# A helical minibinder for a Rhizobium OB domain

A binder that covers a mixed polar and nonpolar surface has to bury the greasy patches while replacing the hydrogen bonds that the polar groups made with water. That was the problem posed by this site on a transport-associated OB type 2 domain-containing protein from Rhizobium sp., where strands and loops scatter a few hydrophobic side chains among threonines, glutamines and charged residues. All structures here were computed, and the binding outcomes were derived from those models rather than measured.

Target sequence: MNFLPATIIATADGTVTLALTSQPQTTLTLPLNANVAIGQKVSLGLRPEHFLSEGEGEAQLPVEVDVTENLGSTSFLYARLPGGEALIAEQRQRSIGTRPTAVTLGISARQCLLFDDAGVRLR

Starting binder: GNSSVMSPAELVKFFMKAISESVKNIAKYLKKGDGEKNKKYIKRNLDNIRKFLKLAKEAAQAALDEADQ

The 69-residue binder met the target with an N-terminal loop and two helices. Every mutation below was made in the binder, and each variant was compared with the baseline, the best design up to that point.

## The second helix and the N-terminal loop

The first variant changed asparagine 48 to lysine in the second helix, where the amide had hydrogen-bonded to the backbone of target Gln25. Predicted affinity was lower. The variant could not be placed reliably on the target, so no contacts explained the drop, and the starting design remained the baseline.

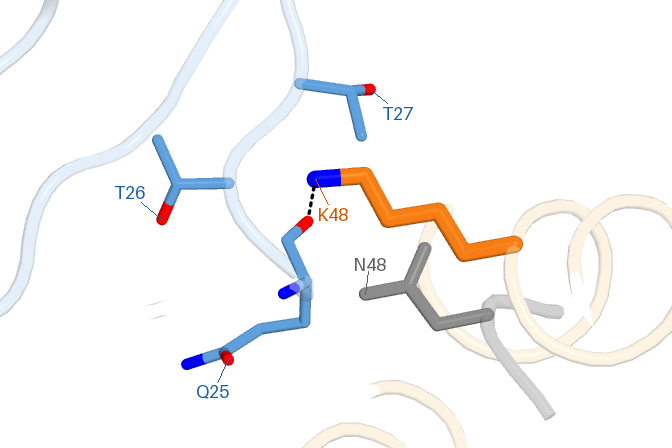
Asparagine 48 to lysine near target Gln25, Thr26 and Thr27, with the old side chain gray, the new one orange and target residues blue. Throughout, dashed lines are the polar contacts of just the one model drawn; the discussion ignores those that don't recur across predictions.

Another variant combined serine 4 to glycine, asparagine 25 to phenylalanine and leucine 55 to methionine. Ser4 had made a main-chain hydrogen bond with target Lys41 and also bonded to target Asp117. Asn25 had grazed target Gln25, and Leu55 had rested against target Ile9. Predicted affinity was about the same, and the mutations were not kept. Gly4 retained only the main-chain bond, Phe25 found no lasting partner, and Met55 still covered Ile9. New hydrogen bonds, from binder Tyr29 to target Glu54 and from binder Tyr41 to the backbone of target Gly55, may have offset the losses.

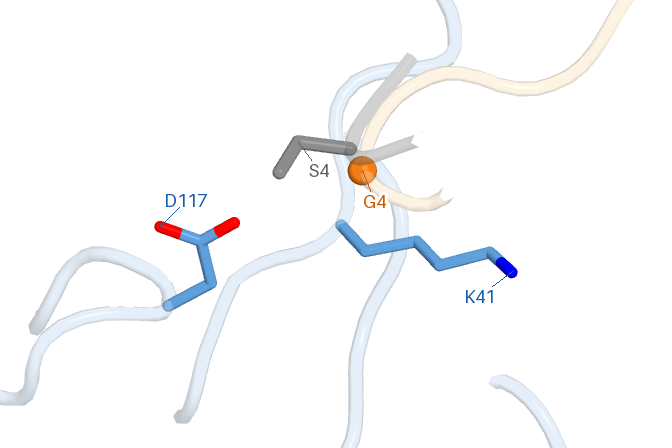
Serine 4 to glycine beside target Lys41 and Asp117.

Changing tyrosine 41 to lysine replaced a hydrogen-bond partner of target Glu54 with a positive charge. This was predicted to diminish binding, and it was dropped. No dependable binding geometry emerged. Lysine might seem a natural match for glutamate, but the position may have needed nonpolar bulk more than another charge on an already lysine-rich helix.

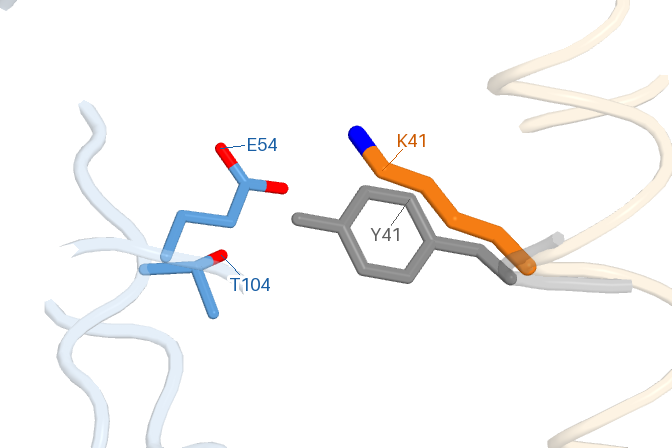
Tyrosine 41 to lysine, overlaid on the baseline pose, with target Glu54 and Thr104.

Serine 3 to methionine, valine 5 to isoleucine and leucine 11 to phenylalanine were tested together. The backbone of Ser3 had bonded to target Lys41, Val5 had lain against target Gly39 and Gln40, and Leu11 had also covered Gly39. Predicted affinity fell, so the baseline stood. The model left the binder's position uncertain. Larger side chains may have crowded the close approach to Gly39, though no single mutation could be blamed.

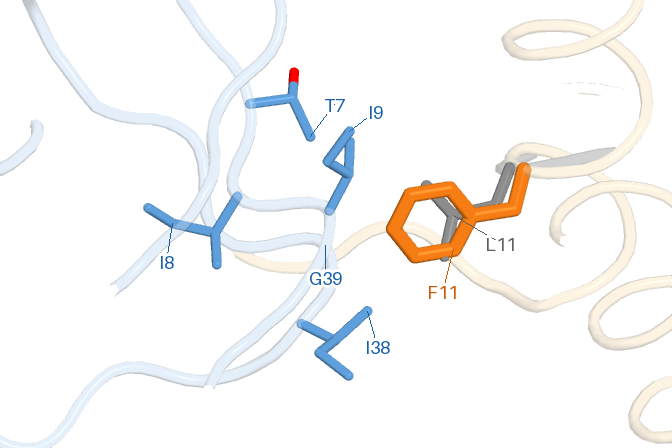
Leucine 11 to phenylalanine near target Thr7, Ile8, Ile9, Ile38 and Gly39.

## The first helix and the proline loop

Alanine 18 to valine was paired with asparagine 25 to serine. Ala18 had sat against target Pro24, while Asn25 had only brushed target Gln25. The pair was predicted to diminish binding and was discarded. With no trustworthy complex to inspect, one possible explanation was that valine, branched and less suited to helices, fitted poorly where a methyl group had met the proline ring.

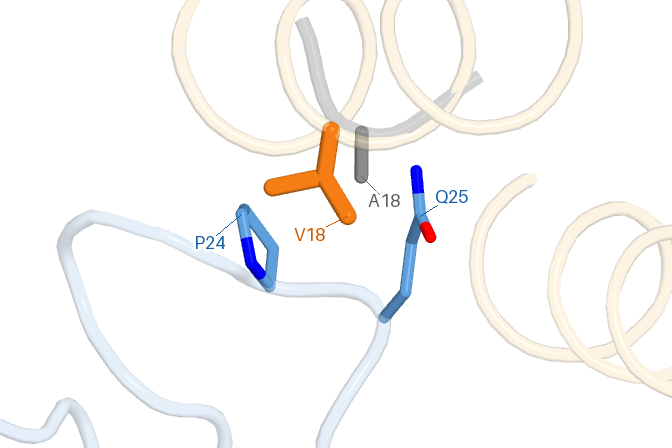
Alanine 18 to valine, overlaid on the baseline pose, with target Pro24 and Gln25.

The next variant changed phenylalanine 14 to threonine and arginine 44 to leucine. Phe14 had spanned target Thr7, Ala19, Thr21 and Pro24, whereas Arg44 had made glancing contact with target Gln60. Predicted affinity was lower, and neither mutation was retained. The docking was uncertain, but a small polar side chain probably could not cover the patch that the ring had occupied.

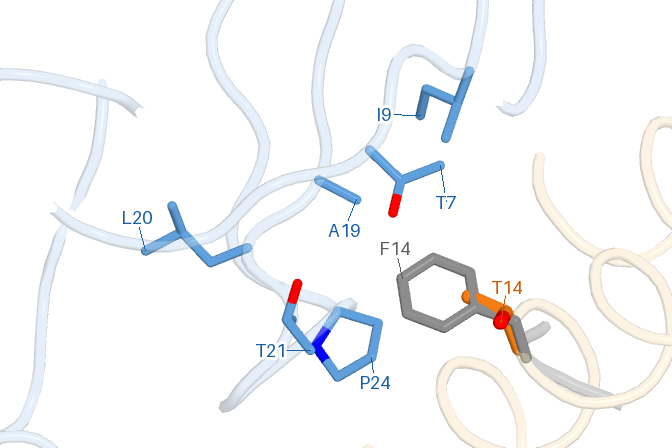
Phenylalanine 14 to threonine among target Thr7, Ile9, Ala19, Leu20, Thr21 and Pro24.

Serine 3 to glutamine and serine 4 to leucine accompanied phenylalanine 14 to valine. Both serines had bonded to target Lys41 through their backbones, Ser4 had also reached target Asp117, and Phe14 had filled the patch beside target Pro24. The combination was predicted to diminish binding, leaving the baseline in place. It yielded no well-defined complex. Valine may have been too small despite being hydrophobic, although the loop mutations could also have contributed.

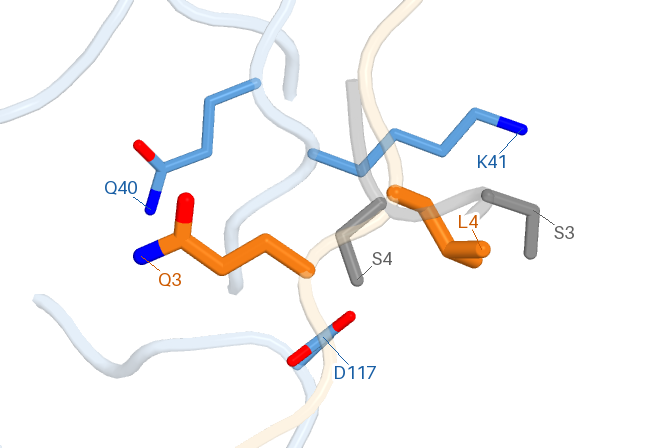
Serine 4 to leucine and serine 3 to glutamine beside target Gln40, Lys41 and Asp117.

Glutamate 21 to methionine altered a residue that had just skimmed target Gln25. This mutation was predicted to boost binding, and the variant became the baseline. Met21 lay along target Gln23, Pro24 and Gln25. Its flexible, uncharged side chain probably covered the proline and the glutamines' methylene groups without the cost of stripping water from a carboxylate.

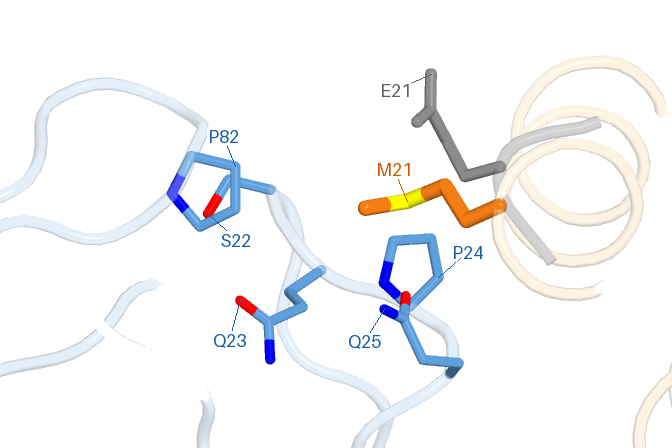
Glutamate 21 to methionine near target Ser22, Gln23, Pro24, Gln25 and Pro82.

Phenylalanine 14 to histidine and phenylalanine 15 to proline changed neighboring rings, the first lying between target Thr7 and Pro24 and the second against target Ile9. Predicted affinity was far lower, and the variant was rejected. No credible bound arrangement was found. Histidine is more polar than phenylalanine and proline interrupts helical hydrogen bonding, so both the contact surface and its supporting helix may have suffered.

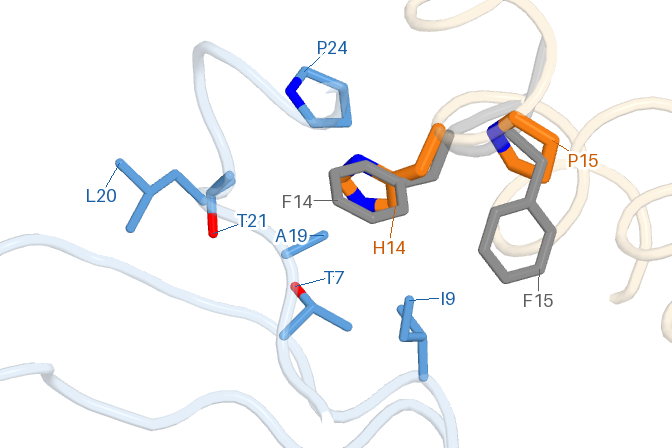
Phenylalanine 14 to histidine and phenylalanine 15 to proline, overlaid on the baseline pose, with target Thr7, Ile9, Ala19, Leu20, Thr21 and Pro24.

## The flanks of the central patch

Serine 4 to phenylalanine was tested alone. In this baseline, Ser4 had held target Lys41 through a main-chain hydrogen bond. The mutation was predicted to diminish binding and was not adopted. Phe4 preserved that bond and leaned against target Asp117, but a large nonpolar ring was probably a poor neighbor for the carboxylate.

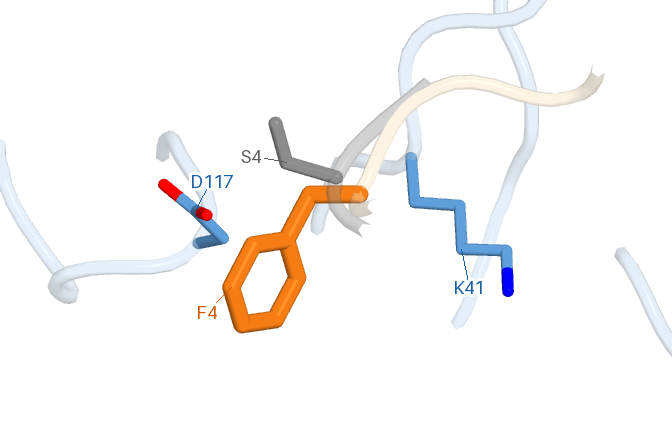
Serine 4 to phenylalanine beside target Lys41 and Asp117.

Alanine 18 to valine returned, now with lysine 51 to leucine. Ala18 had contacted target Pro24, and Lys51 had lightly touched target Thr27. Predicted affinity was lower, so the baseline was unchanged. Val18 still met Pro24, and Leu51 grazed target Ile9. Binder Leu11 gained target Ile38 and binder Phe52 gained Ile9, but binder Phe14, Met21 and Phe52 lost target Ala19, Gln23 and Pro24, respectively. The extra bulk at position 18 may have shifted the helices, though valine was never tested alone.

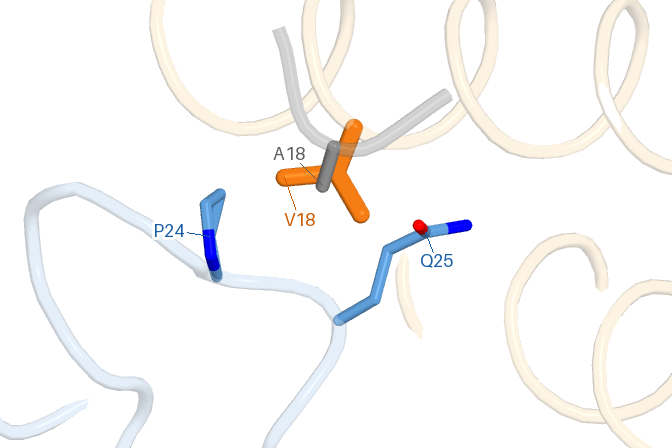
Alanine 18 to valine against target Pro24 and Gln25.

Serine 22 to threonine was combined with asparagine 48 to lysine. Both original residues had only slight contact with target Gln25 in this baseline. Predicted affinity was higher, and both mutations were carried forward. Lys48 hydrogen-bonded to the Gln25 backbone, while Thr22 remained peripheral. Binder Tyr41 lost its bond to target Glu54, and binder Phe52 left target Pro24. Since Lys48 alone had lowered predicted affinity in the starting design, any benefit from its longer reach presumably depended on binder Met21, Thr22 or both.

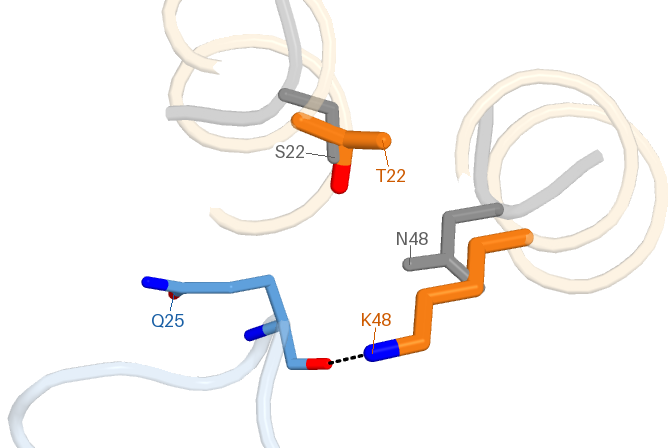
Asparagine 48 to lysine and serine 22 to threonine near target Gln25.

A further variant carried valine 5 to alanine, lysine 17 to arginine and lysine 48 to asparagine. Val5 had covered target Gly39 and Gln40, Lys17 had lain against target Pro24, and Lys48 had bonded to the backbone of target Gln25. The set was predicted to diminish binding and was set aside. Arg17 bonded to the backbone of target Thr21 and Ser22, Asn48 bonded to target Thr27, and binder Lys32 formed a salt bridge with target Glu54. However, Ala5 scarcely reached its partners, binder Ser3 lost its bond to target Lys41, and binder Met6 lost its packing against Gly39. A loosened N-terminal loop may have outweighed the gains.

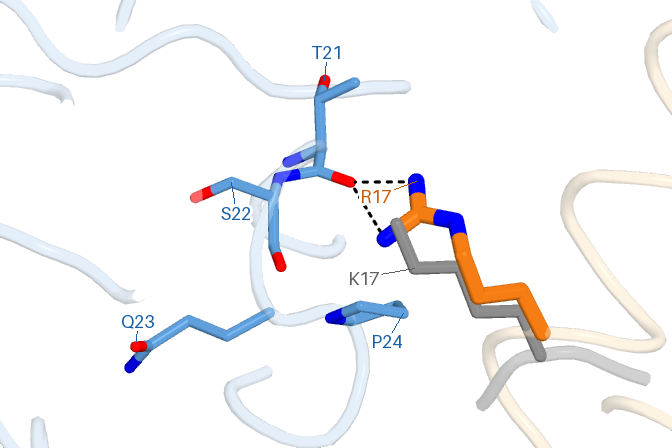
Lysine 17 to arginine beside target Thr21, Ser22, Gln23 and Pro24.

Lysine 17 to arginine was also tried with asparagine 25 to glutamine and lysine 32 to arginine. Lys17 had contacted target Pro24, Asn25 had brushed target Gln25, and Lys32 had lacked a consistent partner. These mutations were predicted to boost binding and entered the baseline. Arg17 bonded to the backbone of target Thr21, Arg32 formed a salt bridge with target Glu54, and the binder's new Gln25 grazed target Gln25 and Pro62. Arginine's long reach and multiple hydrogen-bond donors plausibly helped, although the contributions were not separated.

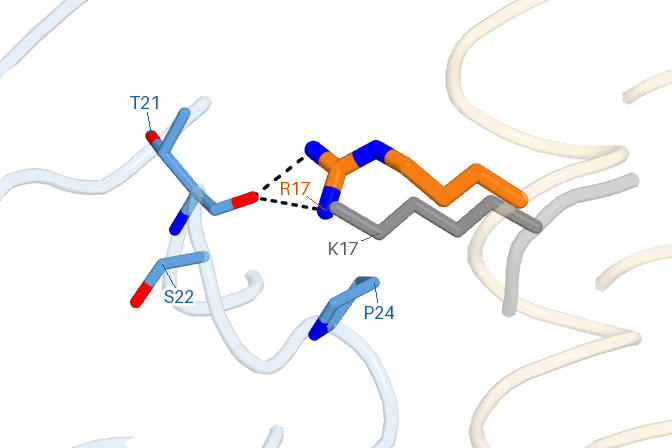
Lysine 17 to arginine with target Thr21, Ser22 and Pro24.

Serine 4 to asparagine came with lysine 37 to leucine and tyrosine 41 to leucine. Ser4 had paired with the main chain of target Lys41. Lys37 had skimmed target Glu54, while Tyr41 had both bonded to it and lain against it. Predicted affinity rose, making this the new baseline. Asn4 kept the main-chain bond and contacted target Asp117. Both leucines rested against Glu54, Leu41 also reached target Gln60, and binder Lys40 bonded to the backbone of target Gly55. The leucines may have covered the glutamate's hydrocarbon stem while binder Arg32 satisfied its charge, but none of the mutations was isolated.

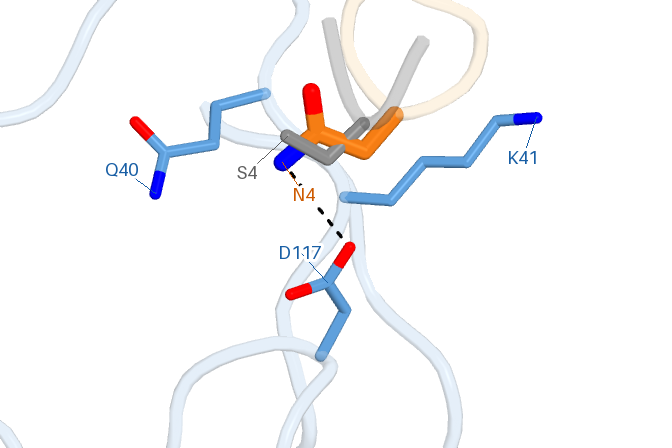
Serine 4 to asparagine near target Gln40, Lys41 and Asp117.

## The strand edge and the outer surface

Methionine 6 to leucine changed a residue that had contacted target Thr7 and Gly39 and shared a main-chain hydrogen bond with the latter. Predicted affinity was essentially unchanged, and Met6 stayed. Leu6 reproduced these contacts, suggesting that either hydrophobic side chain could serve.

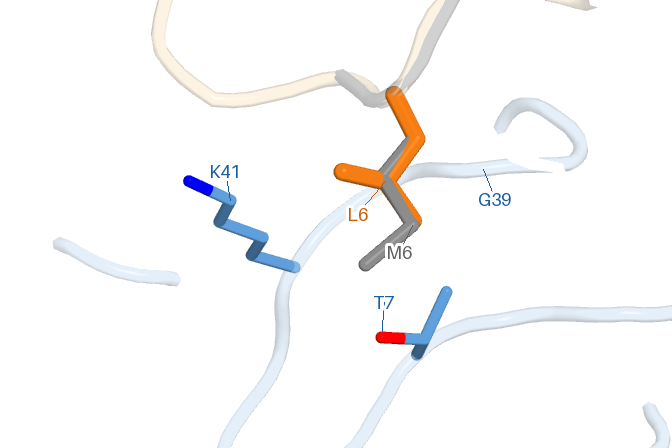
Methionine 6 to leucine beside target Thr7, Gly39 and Lys41.

Glycine 35 to serine affected a loop residue with no persistent target contact. It left predicted binding about the same and was not kept. Ser35 likewise found no partner, which probably explained the neutral result.

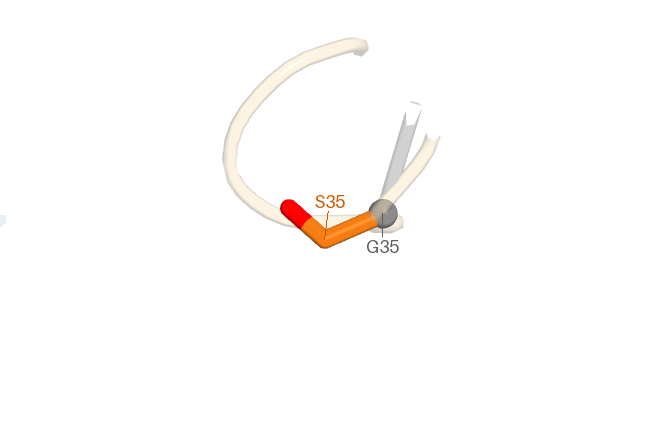
Glycine 35 to serine, with no target residue close enough to draw.

Methionine 6 to leucine was repeated with isoleucine 42 to valine and aspartate 68 to alanine. Only Met6 had steadily engaged the target, at Thr7 and Gly39. Predicted affinity hardly moved, and the baseline was retained. Leu6 again preserved the contacts, while Val42 and Ala68 made none that lasted, so the interface apparently changed little.

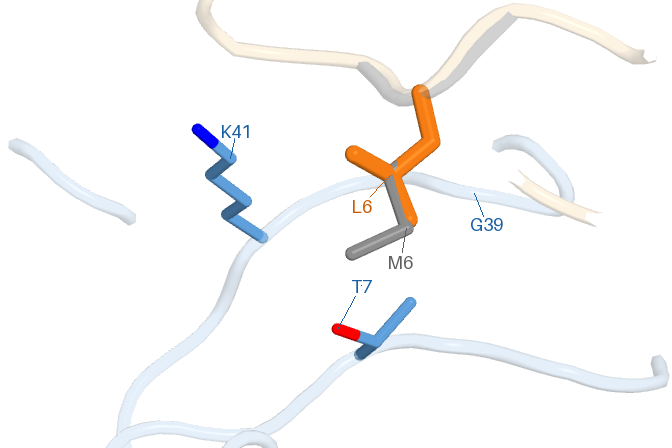
Methionine 6 to leucine with target Thr7, Gly39 and Lys41.

Aspartate 65 to glutamate lengthened a side chain in the second helix that had no regular contact with the target. Predicted affinity was comparable, and Asp65 remained. Glu65 kept the charge and gained no partner, so it probably had little means of affecting the interface.

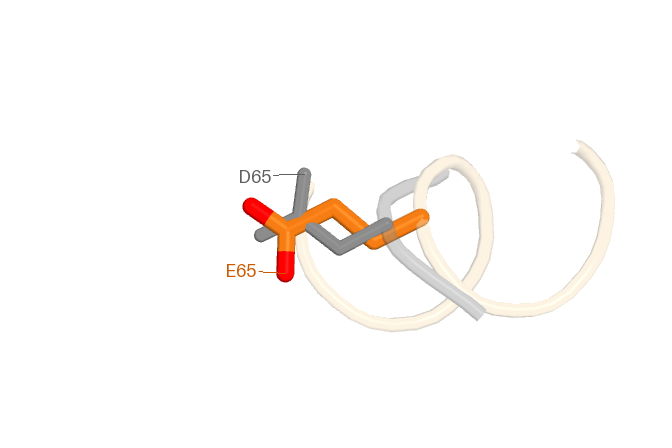
Aspartate 65 to glutamate, with no target residue near enough to show.

## The assembled interface

The best design was the baseline that introduced Asn4, Leu37 and Leu41, on top of Arg17, Met21, Thr22, Gln25, Arg32 and Lys48. Its predicted affinity was far higher than that of the starting binder, and its interface was modelled with confidence.

Final binder: GNSNVMSPAELVKFFMRAISMTVKQIAKYLKRGDGELNKKLIKRNLDKIRKFLKLAKEAAQAALDEADQ

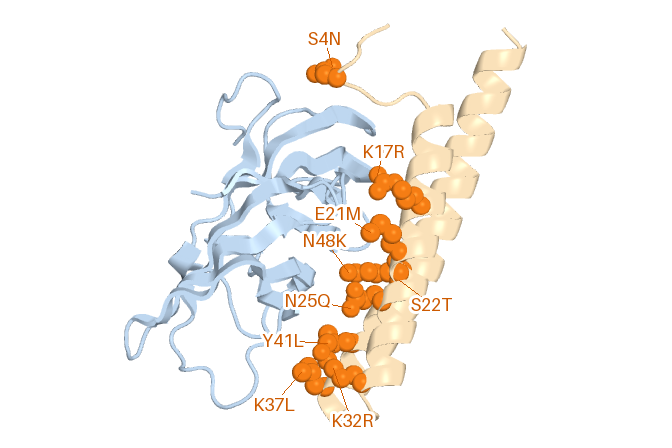
The final complex, with the target pale blue, the binder pale orange and side chains that differ from the start as orange spheres.

## What the target wants

The predictions favored a hydrophobic center, with binder Phe14 across target Thr7, Ala19, Thr21 and Pro24, and binder Phe15 and Leu55 against target Ile9. Around Pro24 they favored a small Ala18 and a flexible, uncharged Met21, the only mutation shown to raise predicted affinity by itself. Binder Phe52 extended this surface to target Gln25 and Thr27.

Along the strand carrying target Gly39 to Lys41, the models favored main-chain hydrogen bonds from binder positions 3, 4 and 6. These were supported by Val5, Leu11, methionine or leucine at 6, and a compact polar residue at 4. On the flanks, the favored combinations directed binder Arg17 and Lys48 at the target's loop backbone and surrounded target Glu54 with Arg32, Leu37 and Leu41. The value of Lys48 appeared to depend on its context.

The predictions argued against phenylalanine at binder position 4 and lysine at 41. On the weaker evidence of combined mutations, they also disfavored smaller or more polar residues at 14, proline at 15, valine at 18 and alanine at 5. Conservative changes away from the interface offered no predicted gain.